Reshaping a minibinder for CheW

A valine on a strand of the Bacillota chemotaxis protein CheW offers both a greasy side chain and a backbone available for hydrogen bonding. A 66-residue minibinder starts with its helices gathered around this spot. All structures and binding outcomes here are computed, not measured.

Target: MSENTALATVMATDDLSNRFLTFAIEDTIYGISLVNVLEIIGIQSITAVPNIPSHVKGLINLRGKVVPVIDTRLKMNKSERPYDDLTCIIVIDIQDMHIGLIVDSVSEVISVDLNKAAVPPKTYVQENQFLSSVVQRENHTVLNIDLEKFLATDLRPY

Starting binder: QSRSEFLREIAYVLYRLFRNYLSLLSPEEIREVMRKFLKENYDDLDDDEIEEYVEEIYDMFQELFQ

This is the structural model for those sequences.
């Protein structure tokens, strides 16, 4: 058990660079690197902060940890929607900070062959400068996000 | 985790995330966020205790800008 757990941890870390957690915003499927994902939780009470950008929804208490949460729709300049039982908070670790990303729903983990991943079209890049790659699936496209570009204006250097 | 460490964590998270917005928030608005967060996460503190902790957090918050 412990040997298999240590190997799985090493293999998961190695595999995580090519694995993406997918989630939905409106009709679009996005991906973020599994390397950054700590956990996925449902919506819970958020302590609002007044007079800051609307996409910064506030703070949550996650088992004694203080975690700021960002509404991904609002960060992308999309319409806000009421949260429901499909709404998730993806808790990520980035620049030594835990941040919650509120998304419409979480879907699956996919493996991306980086040698076959498409570069985002220039039209997509102009409208979504945070994209790192585009992956075609059966009936939909997955738009992978560069989290550091996506959150650059919300984070301060350590 | 001691209480002082938890209060310092609140100050640190607010500093890390919201430094760019300091000019948009008055000191009392910042204190109000701390007050609401404490009230939502501690149901056994009275108003005097809440205000004492808010001032402690705010002092720690200000020290981070030094």
């Amino acid at each position: 058990m412990s040997e298999n757990t240590a190997l799985a941890t090493v293999m998961a870390t190695d595999d995580l660079s090519n694995r993406f957690l997918t989630f939905a915003i409106e009709d679009t499927i996005y991906g973020i690197s599994l390397v950054n994902v700590l956990e996925i939780i449902g919506i819970q009470s958020i302590t609002a902060v007044p007079n800051i950008p609307s996409h910064v929804k506030g703070l949550i208490n996650l088992r004694g940890k203080v975690v700021p949460v960002i509404d991904t729709r609002l960060k992308m300049n999309k319409s806000e929607r009421p949260y429901d039982d499909l709404t998730c908070i993806i808790v990520i670790d980035i620049q030594d900070m835990h941040i919650g990303l509120i998304v419409d729903s979480v879907s699956e983990v996919i493996s991306v062959d980086l040698n076959k991943a498409a570069v985002p079209p220039k039209t997509y890049v102009q409208e979504n400068q945070f994209l790192s790659s585009v992956v075609q699936r059966e009936n939909h496209t997955v738009l992978n996000i560069d989290l550091e570009k996506f959150l650059a204006t919300d984070l301060r250097p350590y | 985790q001691s209480r002082s460490e938890f209060l310092r964590e609140i100050a640190y998270v607010l500093y890390r995330l919201f430094r760019n917005y300091l000019s948009l928030l008055s000191p009392e608005e910042i204190r109000e966020v701390m007050r609401k967060f404490l009230k939502e996460n501690y149901d056994d503190l009275d108003d005097d205790e809440i205000e004492e902790y808010v001032e402690e957090i705010y002092d720690m918050f200000q020290e981070l800008f030094q």

That valine is the target's Val66. Below, mutated residues belong to the binder and the partners they touch to the target. Each candidate is made from, and compared with, the best design so far.

1. Problem: Glu40, on the second helix, hydrogen-bonds to Thr47. Does E40L favour or disfavour binding? Solution: It is predicted to favour binding, and is carried forward. Leu40 gives up the hydrogen bond and packs against Ser45, while the binder's Gln1 and Phe6 gain contacts at the target's Gly64. Nonpolar packing may serve this edge better than an exposed polar bond.

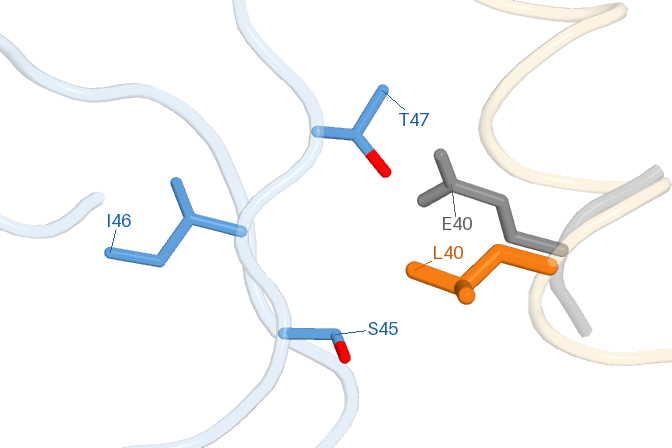
E40L beside the target's Ser45, Ile46 and Thr47, with the old side chain gray, the new one orange and target residues blue. These views use one predicted model apiece and draw its polar contacts as dashes; the text counts only contacts that most of the models share.

2. Problem: Leu25, in the loop between the helices, rests on Pro50 and Asn51. How would L25K change the interaction? Solution: It likely wouldn't, by prediction, so it is not kept. Lys25 finds no lasting partner, but the binder's Ser23 and Val33 gain contacts with the same target loop, perhaps compensating.

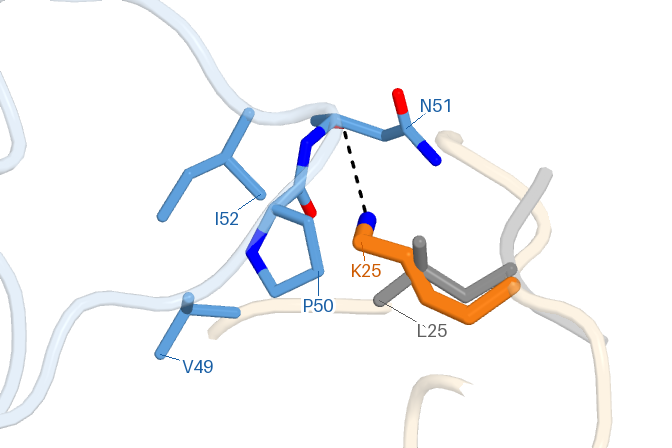
L25K near the target's Pro50 and Asn51.

3. Problem: Glu9, on the first helix, forms a salt bridge with Lys65 and packs against it and Val66; loop residue Leu22 has no steady partner. Is binding worse or better with E9N+L22N? Solution: Better, as modelled, and both mutations stay. Asn9 loses the salt bridge but packs on Val66 and hydrogen-bonds to its backbone, while Asn22 remains unengaged. A short amide plausibly suits a strand edge, though neither mutation is tested alone.

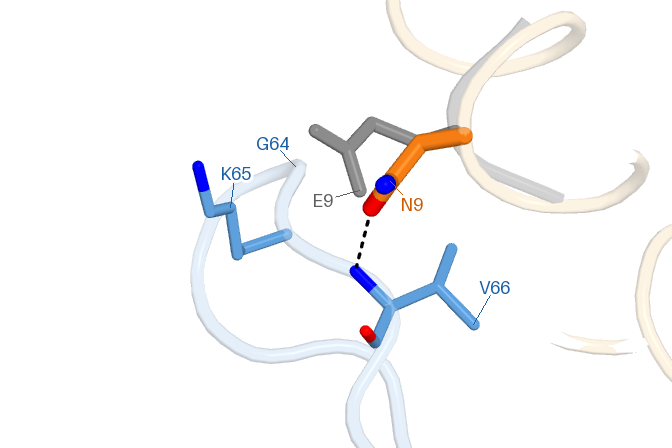
E9N beside the target's Lys65 and Val66.

4. Problem: Gln1, at the binder's tip, hydrogen-bonds to the Gly64 backbone, and Leu17, on the first helix, lies against Pro68. Does Q1F+L17E cost us any binding? Solution: Yes, predicted binding is lost, and the pair is dropped. Phe1 trades the hydrogen bond for packing on Arg63 and Gly64. Glu17 still touches Pro68, but a carboxylate on this nonpolar patch probably pays for shedding water. Either mutation could contribute.

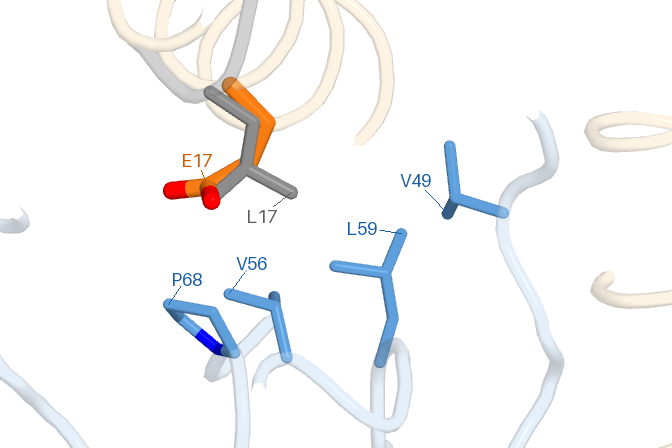
L17E among the target's Val49, Val56, Leu59 and Pro68.

5. Problem: Gln1 and Asn9 hydrogen-bond to the backbone at Gly64 and Val66, respectively. Will the target be bound less tightly after Q1T+N9F? Solution: Yes, far less tightly in the prediction, so the candidate is discarded. Thr1 loses touch, and Phe9 packs on Lys65 and Val66 without a hydrogen bond. A ring may be covering a backbone group that needs a polar partner, although the two mutations are not separated.

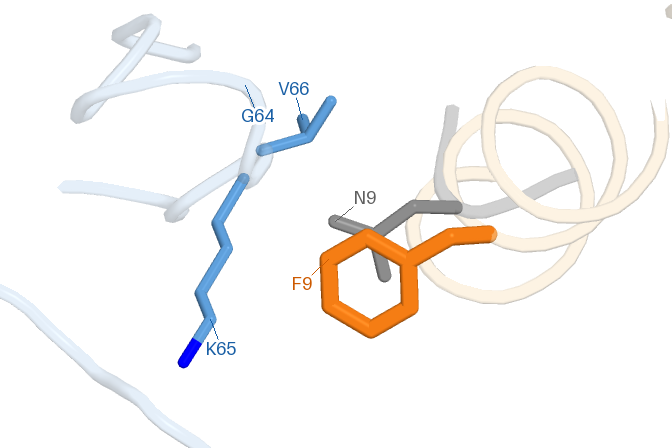
N9F beside the target's Lys65 and Val66.

6. Problem: Gln1 both touches and hydrogen-bonds to Gly64. What happens to binding if we go with Q1H? Solution: Computed binding is roughly unchanged, and Gln1 stays. His1 makes no steady contact, so the terminal bond seems dispensable. That shifts suspicion for the preceding loss toward N9F.

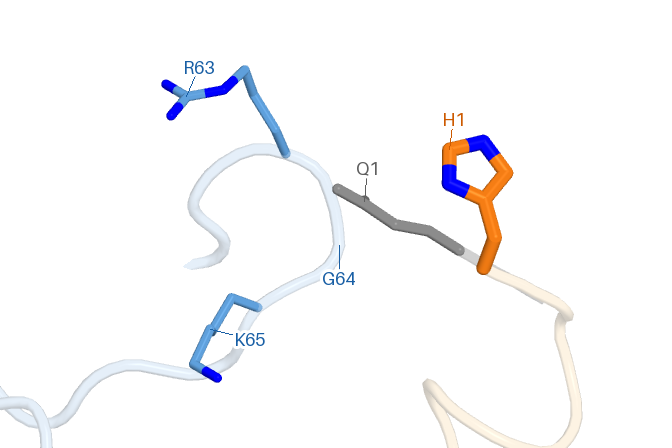
Q1H near the target's Arg63, Gly64 and Lys65.

7. Problem: Asn9 bonds to the Val66 backbone, and Val33, on the second helix, sits against Val49 and Pro50. Does N9I+V33L favour or disfavour binding? Solution: It strongly disfavours predicted binding and is rejected. The modelled placement is too uncertain for contacts to explain why. Isoleucine's side chain cannot hydrogen-bond, and a longer leucine might crowd the target's loop, but both explanations are conjecture.

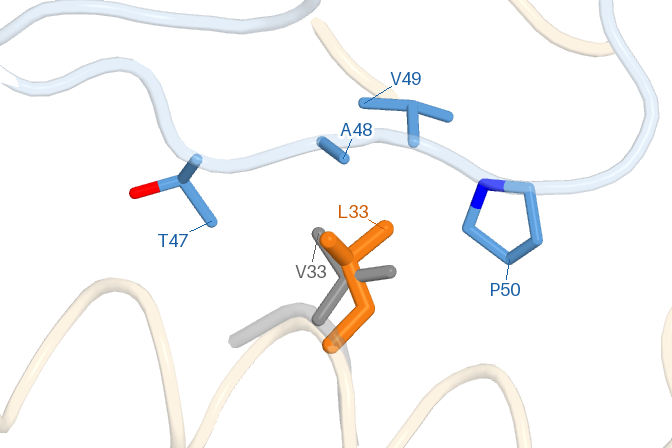
V33L near the target's Val49 and Pro50.

8. Problem: Leu17 touches Pro68, while Arg19, also on the first helix, hydrogen-bonds to the backbone of Arg156 and Pro157 and leans on Tyr158. How would L17E+R19K change the interaction? Solution: It is expected to weaken it greatly, and is set aside. Glu17 remains against Pro68, the binder's Val13 loses that contact, and Lys19 only grazes Tyr158. Both candidates with Glu17 fare worse, hinting that the charge is unwelcome.

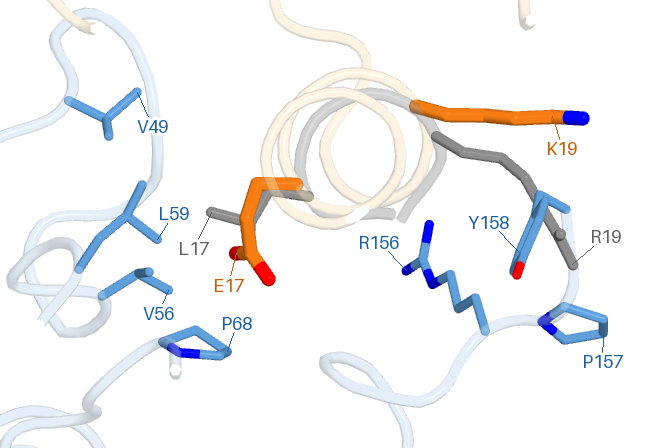
L17E+R19K with the target's Pro68, Arg156, Pro157 and Tyr158.

9. Problem: Ser23, in the connecting loop, hydrogen-bonds to the Asn51 backbone. Is binding worse or better with S23E? Solution: Neither, by prediction, so Ser23 remains. Glu23 lies along Asn51 and Ile52, and that packing may offset the lost bond.

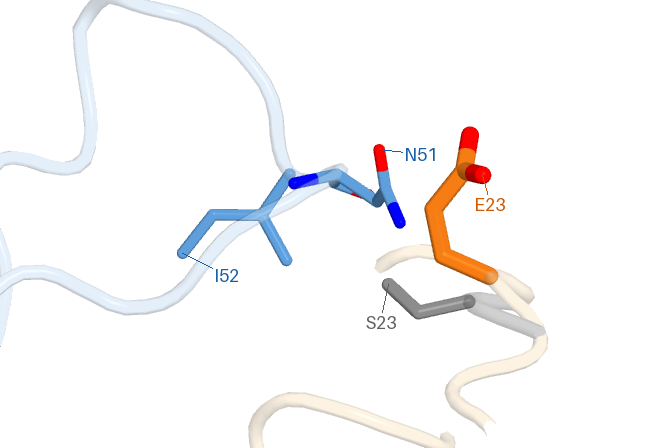
S23E beside the target's Asn51 and Ile52.

10. Problem: On the second helix, Phe37 nestles among Thr47, Leu59, Ile60, Asn61 and Val66, and Leu40 touches Ser45. Does F37E+L40A cost us any binding? Solution: Yes, the predicted loss is large, and neither is kept. Glu37 hydrogen-bonds to Thr47 and still reaches Leu59, but leaves Ile60, Asn61 and Val66. Ala40 falls short of the target, and the binder's Leu14 loses contact with Leu59. Swapping a well-enclosed ring for a charge is the likeliest cause, though the smaller alanine may share the blame.

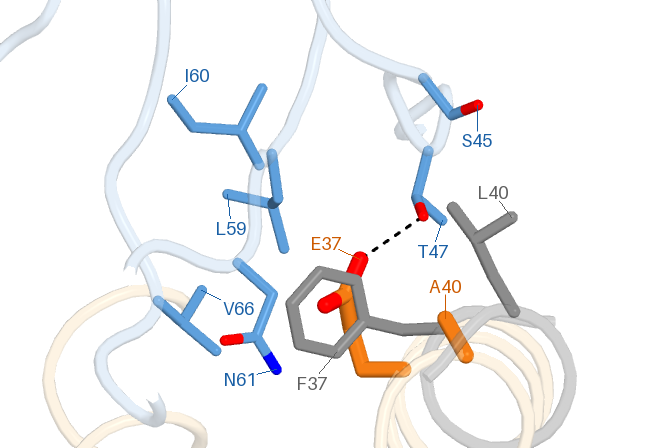
F37E+L40A with the target's Ser45, Thr47, Leu59, Ile60, Asn61 and Val66.

11. Problem: Ser23 bonds to the Asn51 backbone, and Leu25 rests on Pro50 and Asn51. Will the target be bound less tightly after S23Y+L25F? Solution: No, about equally tightly as modelled, and the pair is not adopted. Tyr23 spreads over Val49, Asn51 and Ile52, while Phe25 just brushes Asn51. The binder's Leu17 and Phe18 lose contacts, so gains and losses may cancel.

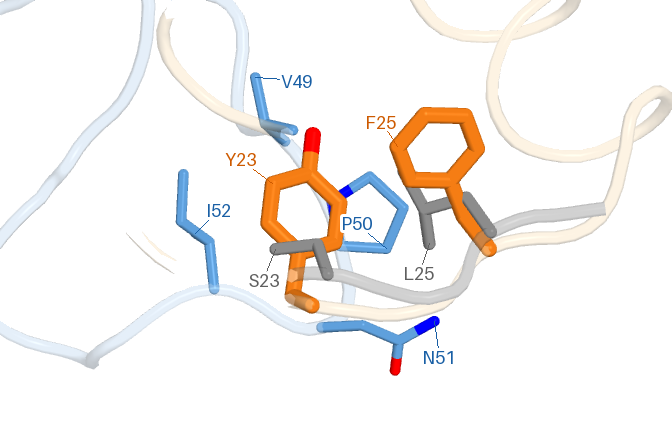
S23Y+L25F beside the target's Val49, Pro50, Asn51 and Ile52.

12. Problem: On the first helix, Leu17 touches Pro68 and Phe18 touches Val49. What happens to binding if we go with L17M+F18H? Solution: Predicted binding hardly moves, and the best design so far stands. Met17 shifts to Val49 and Leu59, while His18 has no lasting contact. Flexible and nonpolar, methionine may cover some of what the phenylalanine leaves.

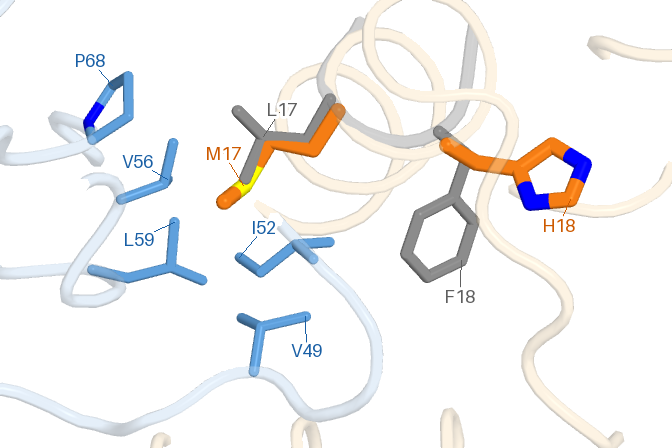
L17M+F18H among the target's Val49, Ile52, Leu59 and Pro68.

13. Problem: Arg19 holds the target's tail at Arg156, Pro157 and Tyr158. Does R19K alone favour or disfavour binding? Solution: It is predicted to do neither, and Arg19 stays. Lys19 only skims Pro157, so the tail's hydrogen bonds seem to add little. This points to L17E as the main liability in candidate 8.

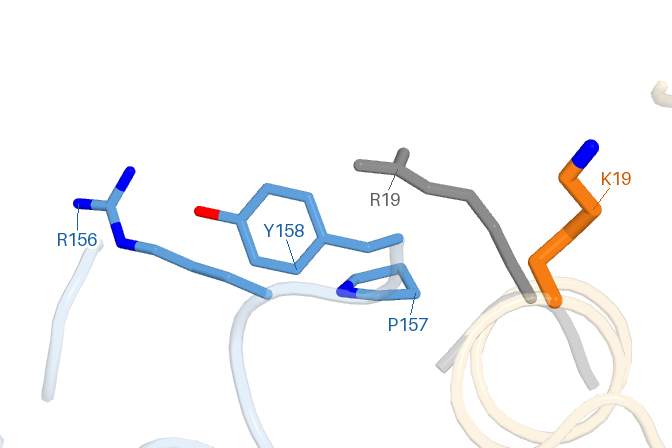
R19K near the target's Arg156, Pro157 and Tyr158.

14. Problem: Gln1 reaches the Gly64 backbone. How would Q1A change the interaction? Solution: No real change is expected, and it is not kept. Ala1, like His1, has no steady partner, again suggesting that the tip contributes little.

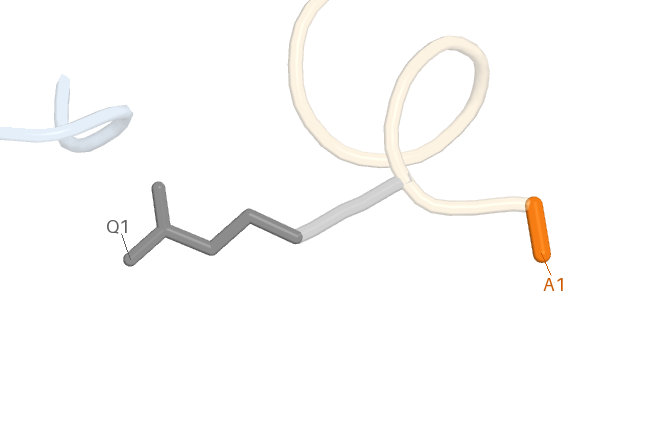
Q1A, with the old binder laid onto the new pose and no target residue close enough to draw.

15. Problem: Phe6, on the first helix, packs against Asn61, Gly64 and Val66, and Leu25 against Pro50 and Asn51. Is binding worse or better with F6L+L25A? Solution: Better in the prediction, and both are carried forward. Leu6 merely brushes Gly64, as Ala25 does Pro50 and Asn51. The binder's Tyr42 takes over from its Asn41 in hydrogen-bonding to Asn61, and its Leu24 backbone bonds to Asn51. Smaller side chains may let the binder settle better, but the contacts do not clearly explain the gain or assign it to either mutation.

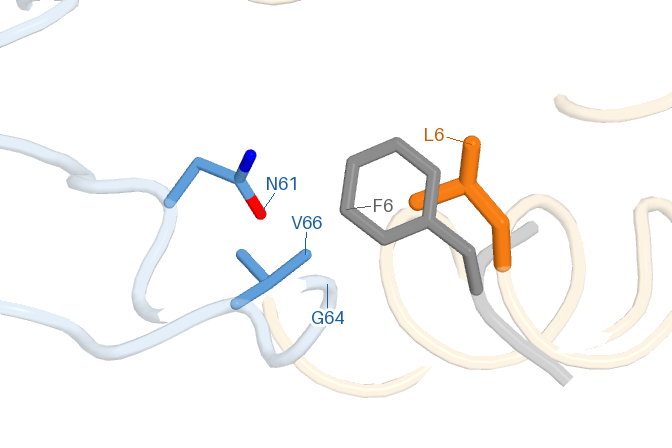
F6L near the target's Asn61, Gly64 and Val66.

16. Problem: Ile10, on the first helix, packs on Val66, and Glu29, on the second, lightly touches Pro50 and Asn51. Does I10L+E29Q cost us any binding? Solution: No, computed binding holds, but without a gain the pair is not kept. Both residues retain their predecessors' contacts, as might be expected of such conservative swaps.

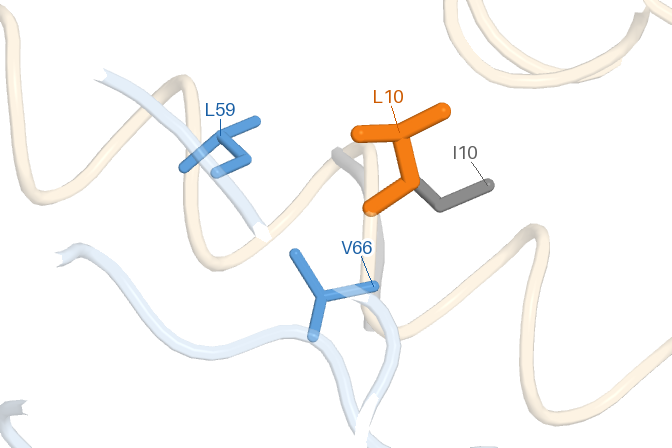
I10L beside the target's Leu59 and Val66.

The best design overall is candidate 15, carrying F6L+E9N+L22N+L25A+E40L. Its predicted binding is far better than the starting binder's, and its interface is modelled with confidence.

Final binder: QSRSELLRNIAYVLYRLFRNYNSLASPEEIREVMRKFLKLNYDDLDDDEIEEYVEEIYDMFQELFQ

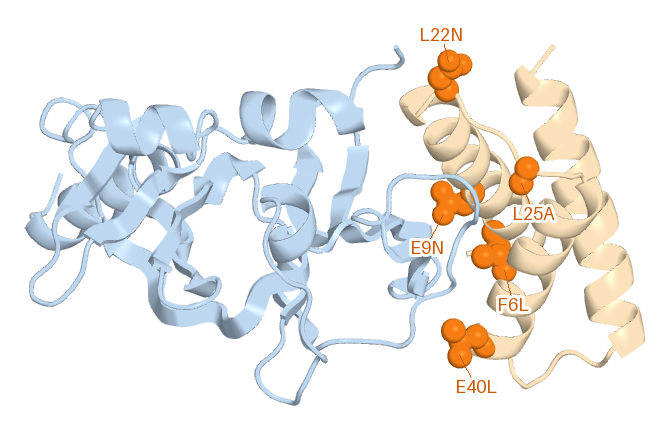
The final complex, with the target pale blue, the binder pale orange and the side chains that differ from the start as orange spheres.

What does CheW want from a binder? The predictions favour nonpolar cover for the target's Val49, Leu59, Val66 and Pro68, supplied by the binder's Ile10, Val13, Leu14, Leu17, Val33 and especially the ring of Phe37. They favour a small polar side chain at binder position 9 that bonds to the Val66 backbone, and leucine over glutamate at 40. The binder's Asn20 and Tyr21 add hydrogen bonds to the target's Asp154, though neither is varied. Binder positions 1, 19, 23 and 25 appear tolerant, and 6 needs no ring. Judging from paired mutations, the things to avoid are a negative charge at 17 or 37 and a bulky nonpolar side chain at 9.